Editing a minibinder against a DinB-like protein

The starting design is an 87-residue helical minibinder set against a DinB-like domain-containing protein from Acidobacteriota. Structures and binding changes here all come from a computational model, and none is measured in the lab.

Target: MSLRALTELLRGKGAHADPLACVEDISAELAARQVAGFPHSIGQIVFHMNYWMNYDLRRMQGERPKYPEHNAESFPAAPSPADAEEWDRLRRDFAWFLAEHARLAGSSRAELEHEIEPMHERHRELAATLEAMLWQTVAHNSYHVGQIAMIRRALGAWPPRAGGDTW

Starting design: GLSELEKQMKKYFEKNGQDKYFDKLLGKPAPSGKYSKKKIKRRFKKLAKEAKSKEELEIIEQAYDAIYRPLIYSGDFLPDSEETDDD

Folding the sequences together gives this model.
């Protein structure tokens, strides 16, 4: 698998709309809206993606952060974003985490093949490589960007200004 | 723990040349080991208002993000119910 494919798919190239584009052109009010049939607002989903990218970066750097006891801990307890300032922060952090993952995707083959200790036995039996964790981030974020796209469609706010085409 | 998080933040600041704002922004944790979101934001706003150039403001903003980011996504802020307005 090409390292270029990993870097490109972090931004959805060839598969779906750019994750950053999907959150760029909506207001904090729209991002906070709860839509029937969706358990989380766009803001809560962005927080959730940032949560796991942060967790994974800590593991990739050799830390062993405690795994959350419940999935709910990976989402904000309150409606999100609370205001425009929080929405700007969520998006800056999202861009920052994606850029850090892209930087790590540019690592040498030896670094990409380096095994990272599992955080909790019940979740992983074997250490995953740095590269494997980066691909997991791609898959996880793509899943949630799909949810964001569906929420935006339900709100009549599709496509993003930068475009929603996969071609 | 939190001491590991503080070590990571200090290492980041030394690497990026933003270390002069670290102690001014972070402050001391509560007895629980968690940090006050309100106090850090207040210190940030004060530093930003006192910034003498656009370049200094950008460095302060980057330092704020570098402190805030690991705290918010690792659950290291005090819950709103434990925040105080003293200060």
């Amino acid at each position: 698998m090409s390292l270029r494919a990993l870097t490109e798919l972090l931004r959805g190239k060839g598969a779906h709309a750019d994750p950053l584009a999907c959150v760029e052109d909506i207001s904090a009010e729209l991002a906070a809206r709860q839509v029937a049939g969706f358990p989380h607002s766009i803001g809560q989903i962005v927080f959730h993606m940032n949560y796991w990218m942060n967790y994974d970066l800590r593991r990739m750097q050799g830390e062993r952060p405690k795994y959350p006891e419940h999935n709910a801990e990976s989402f904000p307890a309150a409606p999100s974003p609370a205001d425009a300032e929080e929405w700007d922060r969520l998006r800056r952090d999202f861009a920052w985490f994606l850029a850090e993952h892209a930087r790590l995707a540019g690592s040498s083959r030896a670094e990409l093949e380096h095994e990272i200790e599992p955080m909790h036995e019940r979740h992983r039996e074997l250490a995953a490589t740095l590269e494997a964790m980066l691909w997991q981030t791609v898959a996880h974020n793509s899943y949630h960007v799909g949810q964001i796209a569906m929420i935006r469609r339900a709100l009549g706010a599709w496509p993003p200004r930068a475009g929603g085409d996969t071609w | 723990g939190l001491s590991e998080l503080e070590k990571q933040m200090k290492k980041y600041f030394e690497k990026n040349g933003q270390d002069k704002y670290f102690d001014k922004l972070l402050g001391k944790p509560a007895p629980s080991g968690k940090y006050s979101k309100k106090k850090i934001k207040r210190r940030f706003k004060k530093l930003a208002k006192e910034a003498k150039s656009k370049e200094e403001l950008e460095i302060i903003e980057q330092a704020y993000d570098a402190i805030y980011r690991p705290l918010i996504y690792s659950g290291d802020f005090l819950p709103d119910s434990e925040e105080t307005d003293d200060d």

The binder meets a mostly helical face of the target, chiefly through helix 4. Its Tyr73 lies among the target's Phe47, Asn50, Tyr51, Asn54, Leu90, Asp93 and Phe97, and its Arg69 lies along Asp93, Trp96 and Phe97, forming a salt bridge with Asp93. Binder Tyr68 rests against Arg89, Asp65 pairs with Arg89 and Arg92, and Ser74 hydrogen-bonds to Asn54 and Arg58. From other helices, Lys41 pairs with the target's Glu85, and Gln8 hydrogen-bonds to its Gln61.

The first variant is Pro70Tyr, in helix 4, where the proline only grazes the target's Asn54. The predicted effect is positive, and this becomes the running best. The tyrosine lies against target Arg58 and hydrogen-bonds to Glu63 in a loop. Binder Gln8 trades its bond to Gln61 for contact with Glu63, and Ser74 loses its bond to Asn54. A ring with a hydroxyl tip probably suits this charged patch, and removing proline may also steady the helix.

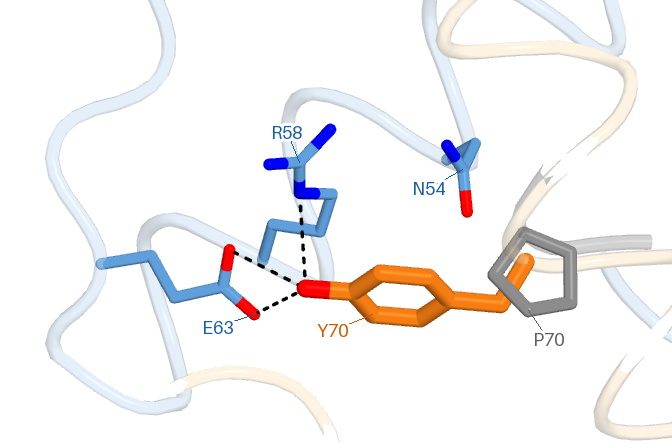
Pro70Tyr with target Asn54, Arg58 and Glu63, showing the old side chain in gray, the new one in orange and target residues in blue. These views use one predicted model apiece and draw its polar contacts as dashes; the text counts only contacts that most of the models share.

Asn16His changes a helix 1 residue with no lasting target contact. The predicted effect is neutral, so the asparagine stays. Histidine only brushes the target's Gln61 and Arg103, probably too lightly to matter.

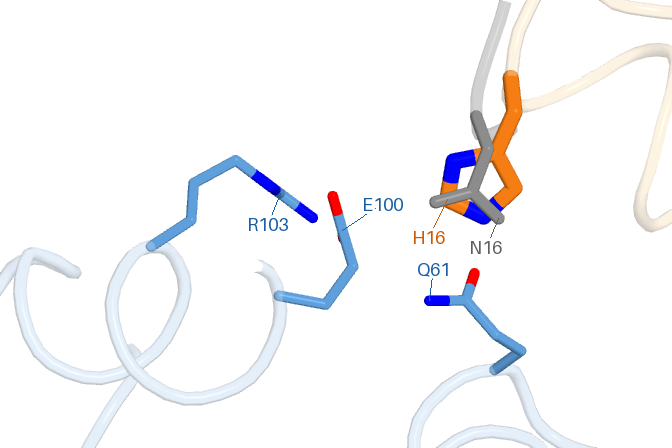
Asn16His with target Gln61, Glu100 and Arg103.

Tyr73Arg replaces the helix 4 ring that sits among the target's Phe47, Tyr51 and Phe97 and hydrogen-bonds to Asn50 and Asp93. This variant is far less likely to bind, by the model, and is dropped. No reliable placement emerges for it. Although arginine could in principle pair with Asp93, a flexible charged chain is probably a poor substitute for a ring in this largely aromatic pocket.

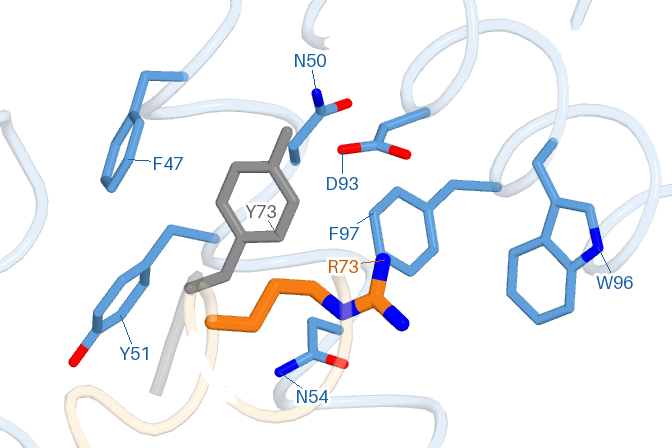
Tyr73Arg laid onto the earlier design's pose, with target Phe47, Asn50, Tyr51, Asn54, Asp93, Trp96 and Phe97.

Tyr73Trp puts a larger ring in place of the same pocket tyrosine. It is predicted to destabilize the complex severely, and the tyrosine stays. The model again cannot place the binder with confidence. Aromatic character alone seems insufficient: tryptophan is bulkier and lacks the hydroxyl that can bond to the target's Asn50 and Asp93.

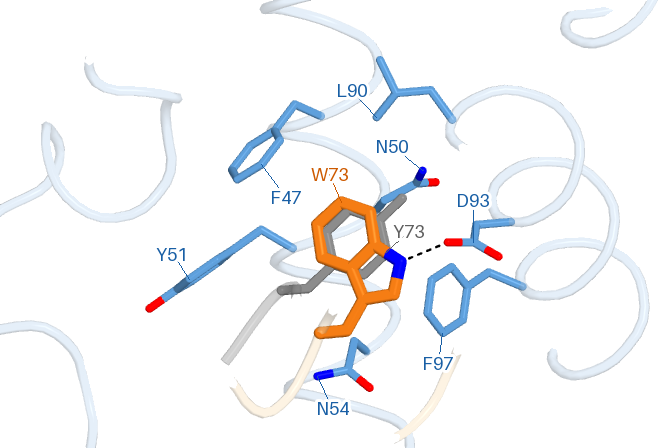
Tyr73Trp with target Phe47, Asn50, Tyr51, Asn54, Leu90, Asp93 and Phe97.

In helix 1, Lys15Leu replaces a lysine that just reaches the target's Gln61. The variant is about as likely to bind as the running best, by the model, and is not kept. Leucine makes no regular contact, while binder Ser74 regains its bond to Asn54. Neither contact appears to count for much.

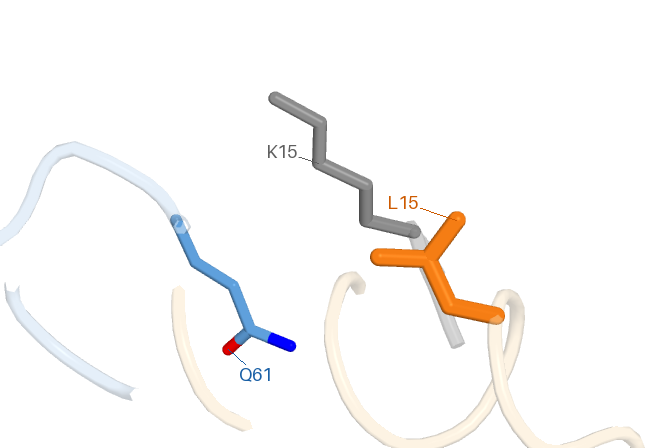
Lys15Leu with target Gln61.

Ser74Tyr enlarges a helix 4 residue that, in the running best, only skims the target's Asn54 and Arg58. Predicted stability is essentially unchanged, and the serine remains. The new ring meets target Tyr51, Tyr55, Arg58 and Pro65 and hydrogen-bonds to the backbone of Tyr55. Binder Tyr64 also reaches Arg89, while Tyr73 loses touch with Leu90. A small shift in the pocket might offset the gains, but the contacts do not settle why the added surface brings no benefit.

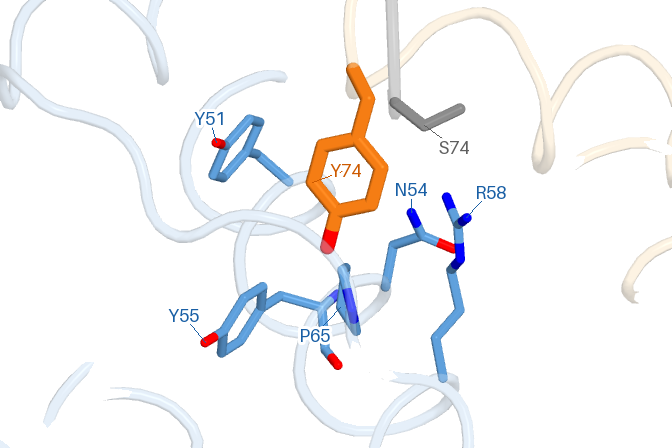
Ser74Tyr with target Tyr51, Asn54, Tyr55, Arg58 and Pro65.

Ile67Met alters a helix 4 residue that has no sustained contact with the target. The edit is predicted to stabilize the complex and joins Pro70Tyr in the running best. Methionine also stays clear of the target, and binder Arg69 loses its salt bridge to Asp93 while Tyr73 loses contact with Leu90. These contacts do not explain the gain. An unbranched side chain may suit the helix or the binder's own packing better.

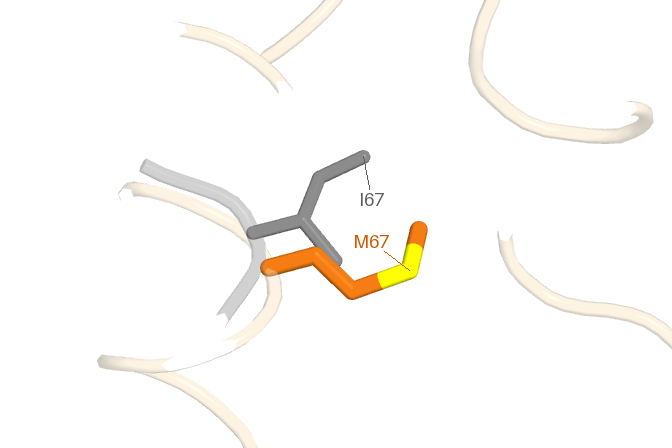
Ile67Met, with no target residue close enough to be drawn.

Leu5Ile swaps a helix 1 leucine that lightly touches the target's Arg58. The predicted effect is negligible, and the edit is left out. Isoleucine makes the same faint contact, as might be expected of a similar side chain at the rim.

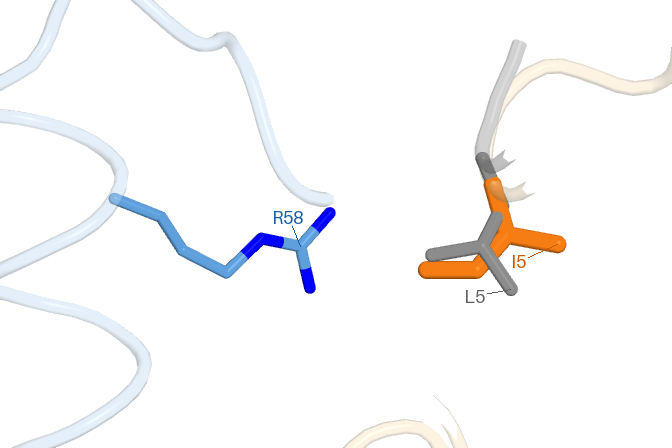
Leu5Ile with target Arg58.

Arg69Gln shortens and neutralizes the helix 4 side chain lying along the target's Asp93, Trp96 and Phe97. The predicted effect is strongly negative, so the arginine stays. Glutamine still touches those residues and even hydrogen-bonds to Asp93. The loss may reflect arginine's longer reach and flat, positive tip, which suit aromatic rings beside an acidic group even without a steady salt bridge.

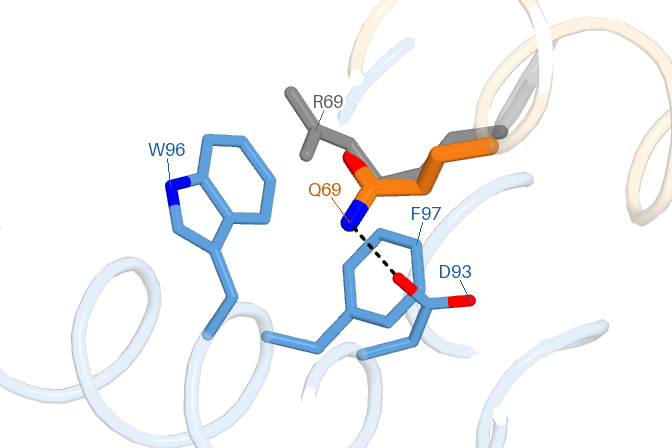
Arg69Gln with target Asp93, Trp96 and Phe97.

Gln8Arg changes a helix 1 glutamine that by now hydrogen-bonds to the target's Arg58 and rests against Glu63. The model finds this variant less likely to bind, and it is set aside. Arginine touches Gln61 and Glu63, but the bond to Arg58 is gone, and binder Tyr70 loses its contacts with Arg58 and Glu63. The longer, positive side chain may disturb the patch that Gln8 and Tyr70 share.

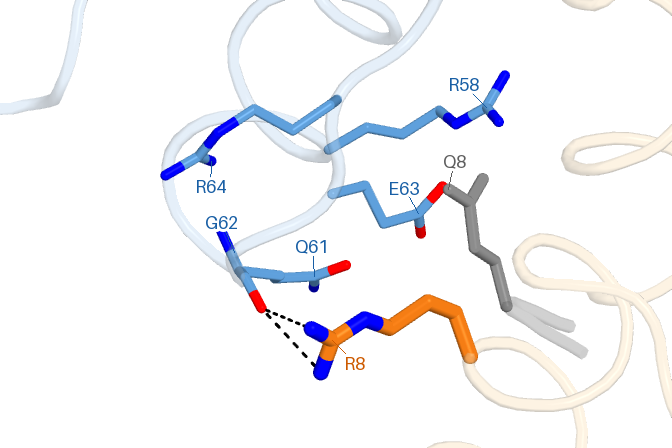
Gln8Arg with target Arg58, Gln61, Gly62, Glu63 and Arg64.

Arg43Lys falls in helix 3, at a residue with no regular target contact. It is predicted neither to stabilize nor to destabilize the complex, and is not adopted. Lysine keeps the charge and likewise stays off the interface, which probably explains the tie.

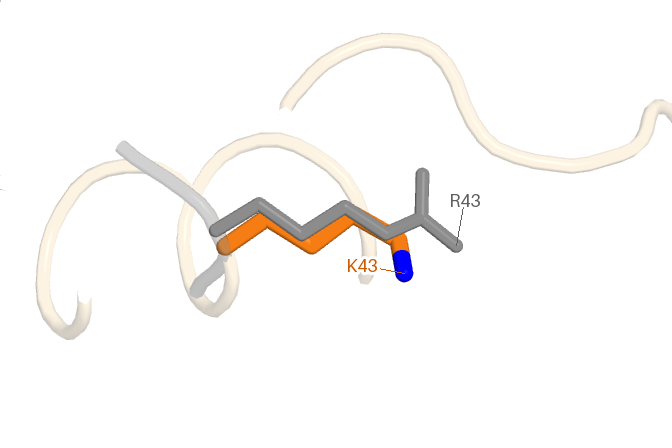
Arg43Lys, with no target residue close enough to be drawn.

Gln18Leu makes a helix 2 position hydrophobic, where the glutamine does not engage the target. The model sees about the same likelihood of binding, so the running best stands. Leucine finds no target partner either.

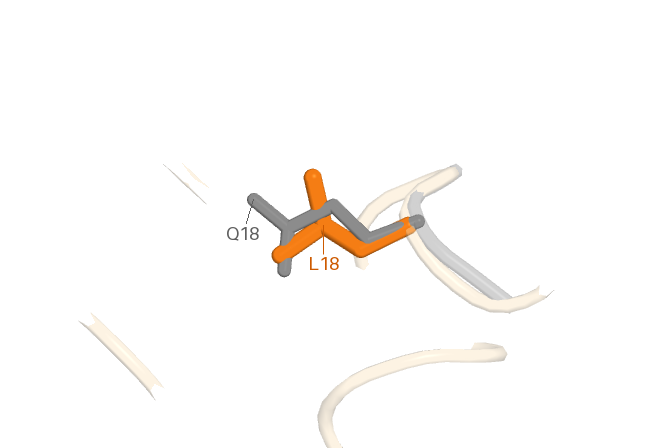
Gln18Leu, with no target residue close enough to be drawn.

Tyr73Lys returns to the pocket tyrosine, still bonded to the target's Asn50 and Asp93. The predicted effect is heavily negative, and the edit is discarded. The variant has no dependable modelled position. Taken with arginine and tryptophan, this suggests that the pocket needs tyrosine's particular combination of ring size and hydroxyl.

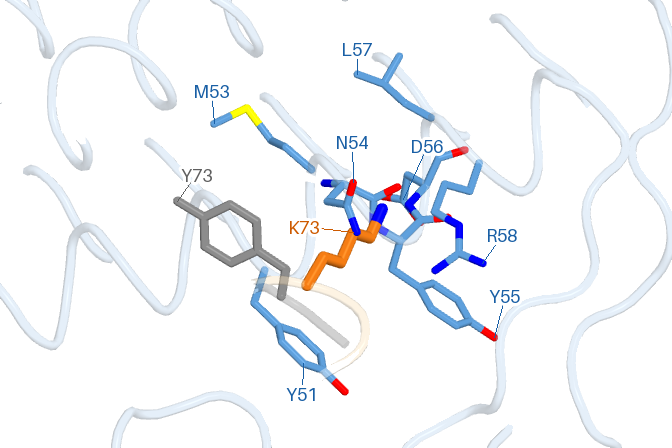
Tyr73Lys laid onto the earlier design's pose, with target Tyr51, Met53, Asn54, Tyr55, Asp56, Leu57 and Arg58.

Tyr68Gln removes the helix 4 ring resting against the target's Arg89. This is predicted to destabilize the complex, and Tyr68 is retained. Glutamine still touches Arg89, and binder Ile72 now does too. An aromatic face probably gives the arginine a better partner than a small amide can.

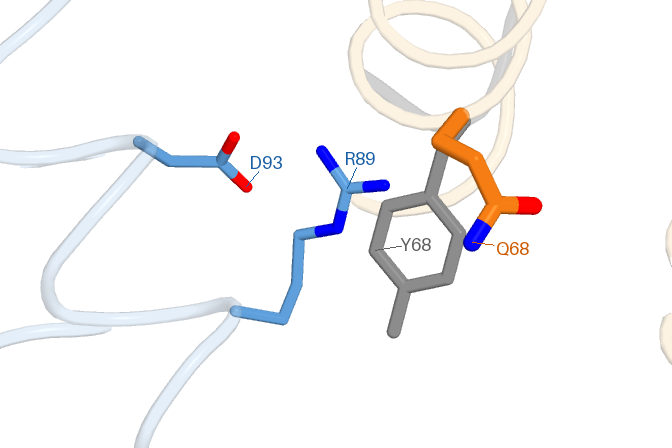
Tyr68Gln with target Arg89 and Asp93.

Gln8Val puts a short, branched side chain in place of the glutamine contacting the target's Arg58 and Glu63. The variant is less likely to bind, by the model, and is not carried forward. Valine still touches Glu63 but cannot hydrogen-bond to Arg58. Binder Ser74 picks up a bond to Arg58, while Tyr70 loses its hold on Glu63. Both replacements of Gln8 cost Tyr70 contacts, suggesting that the glutamine helps organize this patch.

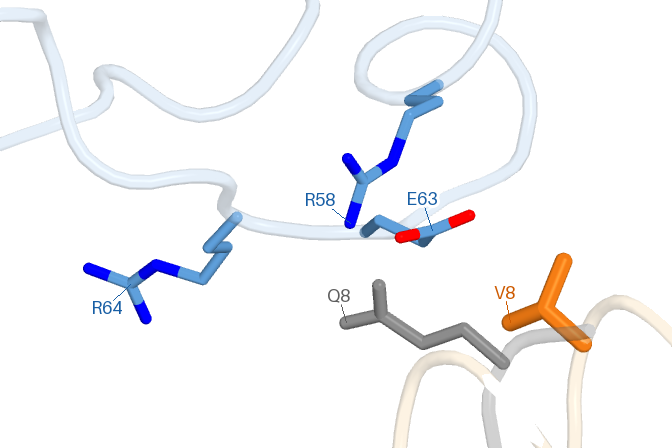
Gln8Val with target Arg58, Glu63 and Arg64.

Arg69Gly strips away the side chain that covers the target's Asp93, Trp96 and Phe97. The model predicts a large destabilization, and the running best is unchanged. No trustworthy arrangement of the complex is found. As with glutamine, arginine's reach and charge are lost, and glycine may also weaken helix 4.

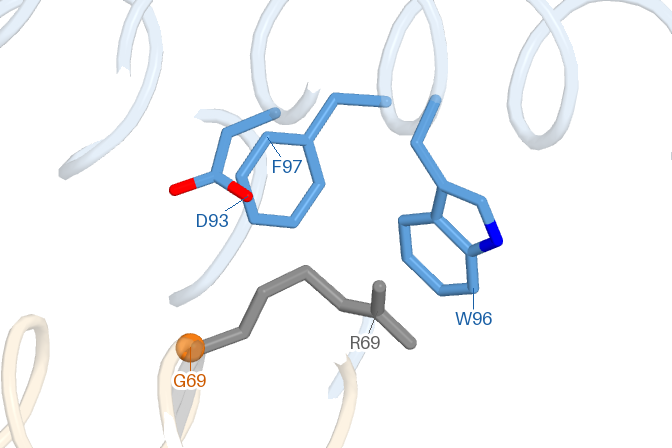
Arg69Gly laid onto the earlier design's pose, with target Asp93, Trp96 and Phe97.

The best design overall carries Pro70Tyr and Ile67Met. It is far more likely to bind than the starting design, by the model, and its interface is predicted with confidence.

Final design: GLSELEKQMKKYFEKNGQDKYFDKLLGKPAPSGKYSKKKIKRRFKKLAKEAKSKEELEIIEQAYDAMYRYLIYSGDFLPDSEETDDD

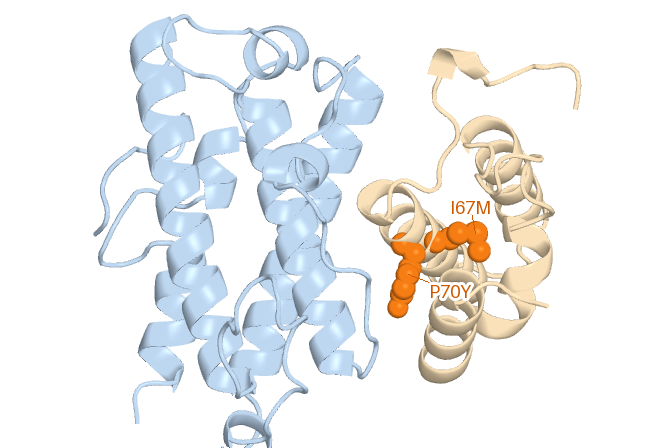
The final complex, with the target in pale blue, the binder in pale orange and the side chains changed by Pro70Tyr and Ile67Met as orange spheres.

The predictions favor a binder anchored by helix 4. Position 73 wants tyrosine, filling the target's Phe47, Tyr51 and Phe97 pocket and bonding to Asn50 and Asp93. Position 69 wants arginine along Asp93, Trp96 and Phe97. Tyrosine is favored at 68, against target Arg89, and at 70, where it shares Arg58 and Glu63 with a glutamine at binder position 8. Methionine is preferred to isoleucine at 67 for reasons the contacts leave open. Lys41 still pairs with target Glu85, though its importance is untested.

The predictions argue against a positive charge or a larger ring at 73, a shorter neutral residue at 69, glutamine at 68, and arginine or valine at 8. The edits tried at 5, 15, 16, 18 and 43, on the rim or away from the target, make little predicted difference, and the same holds for the extra contacts of a tyrosine at 74.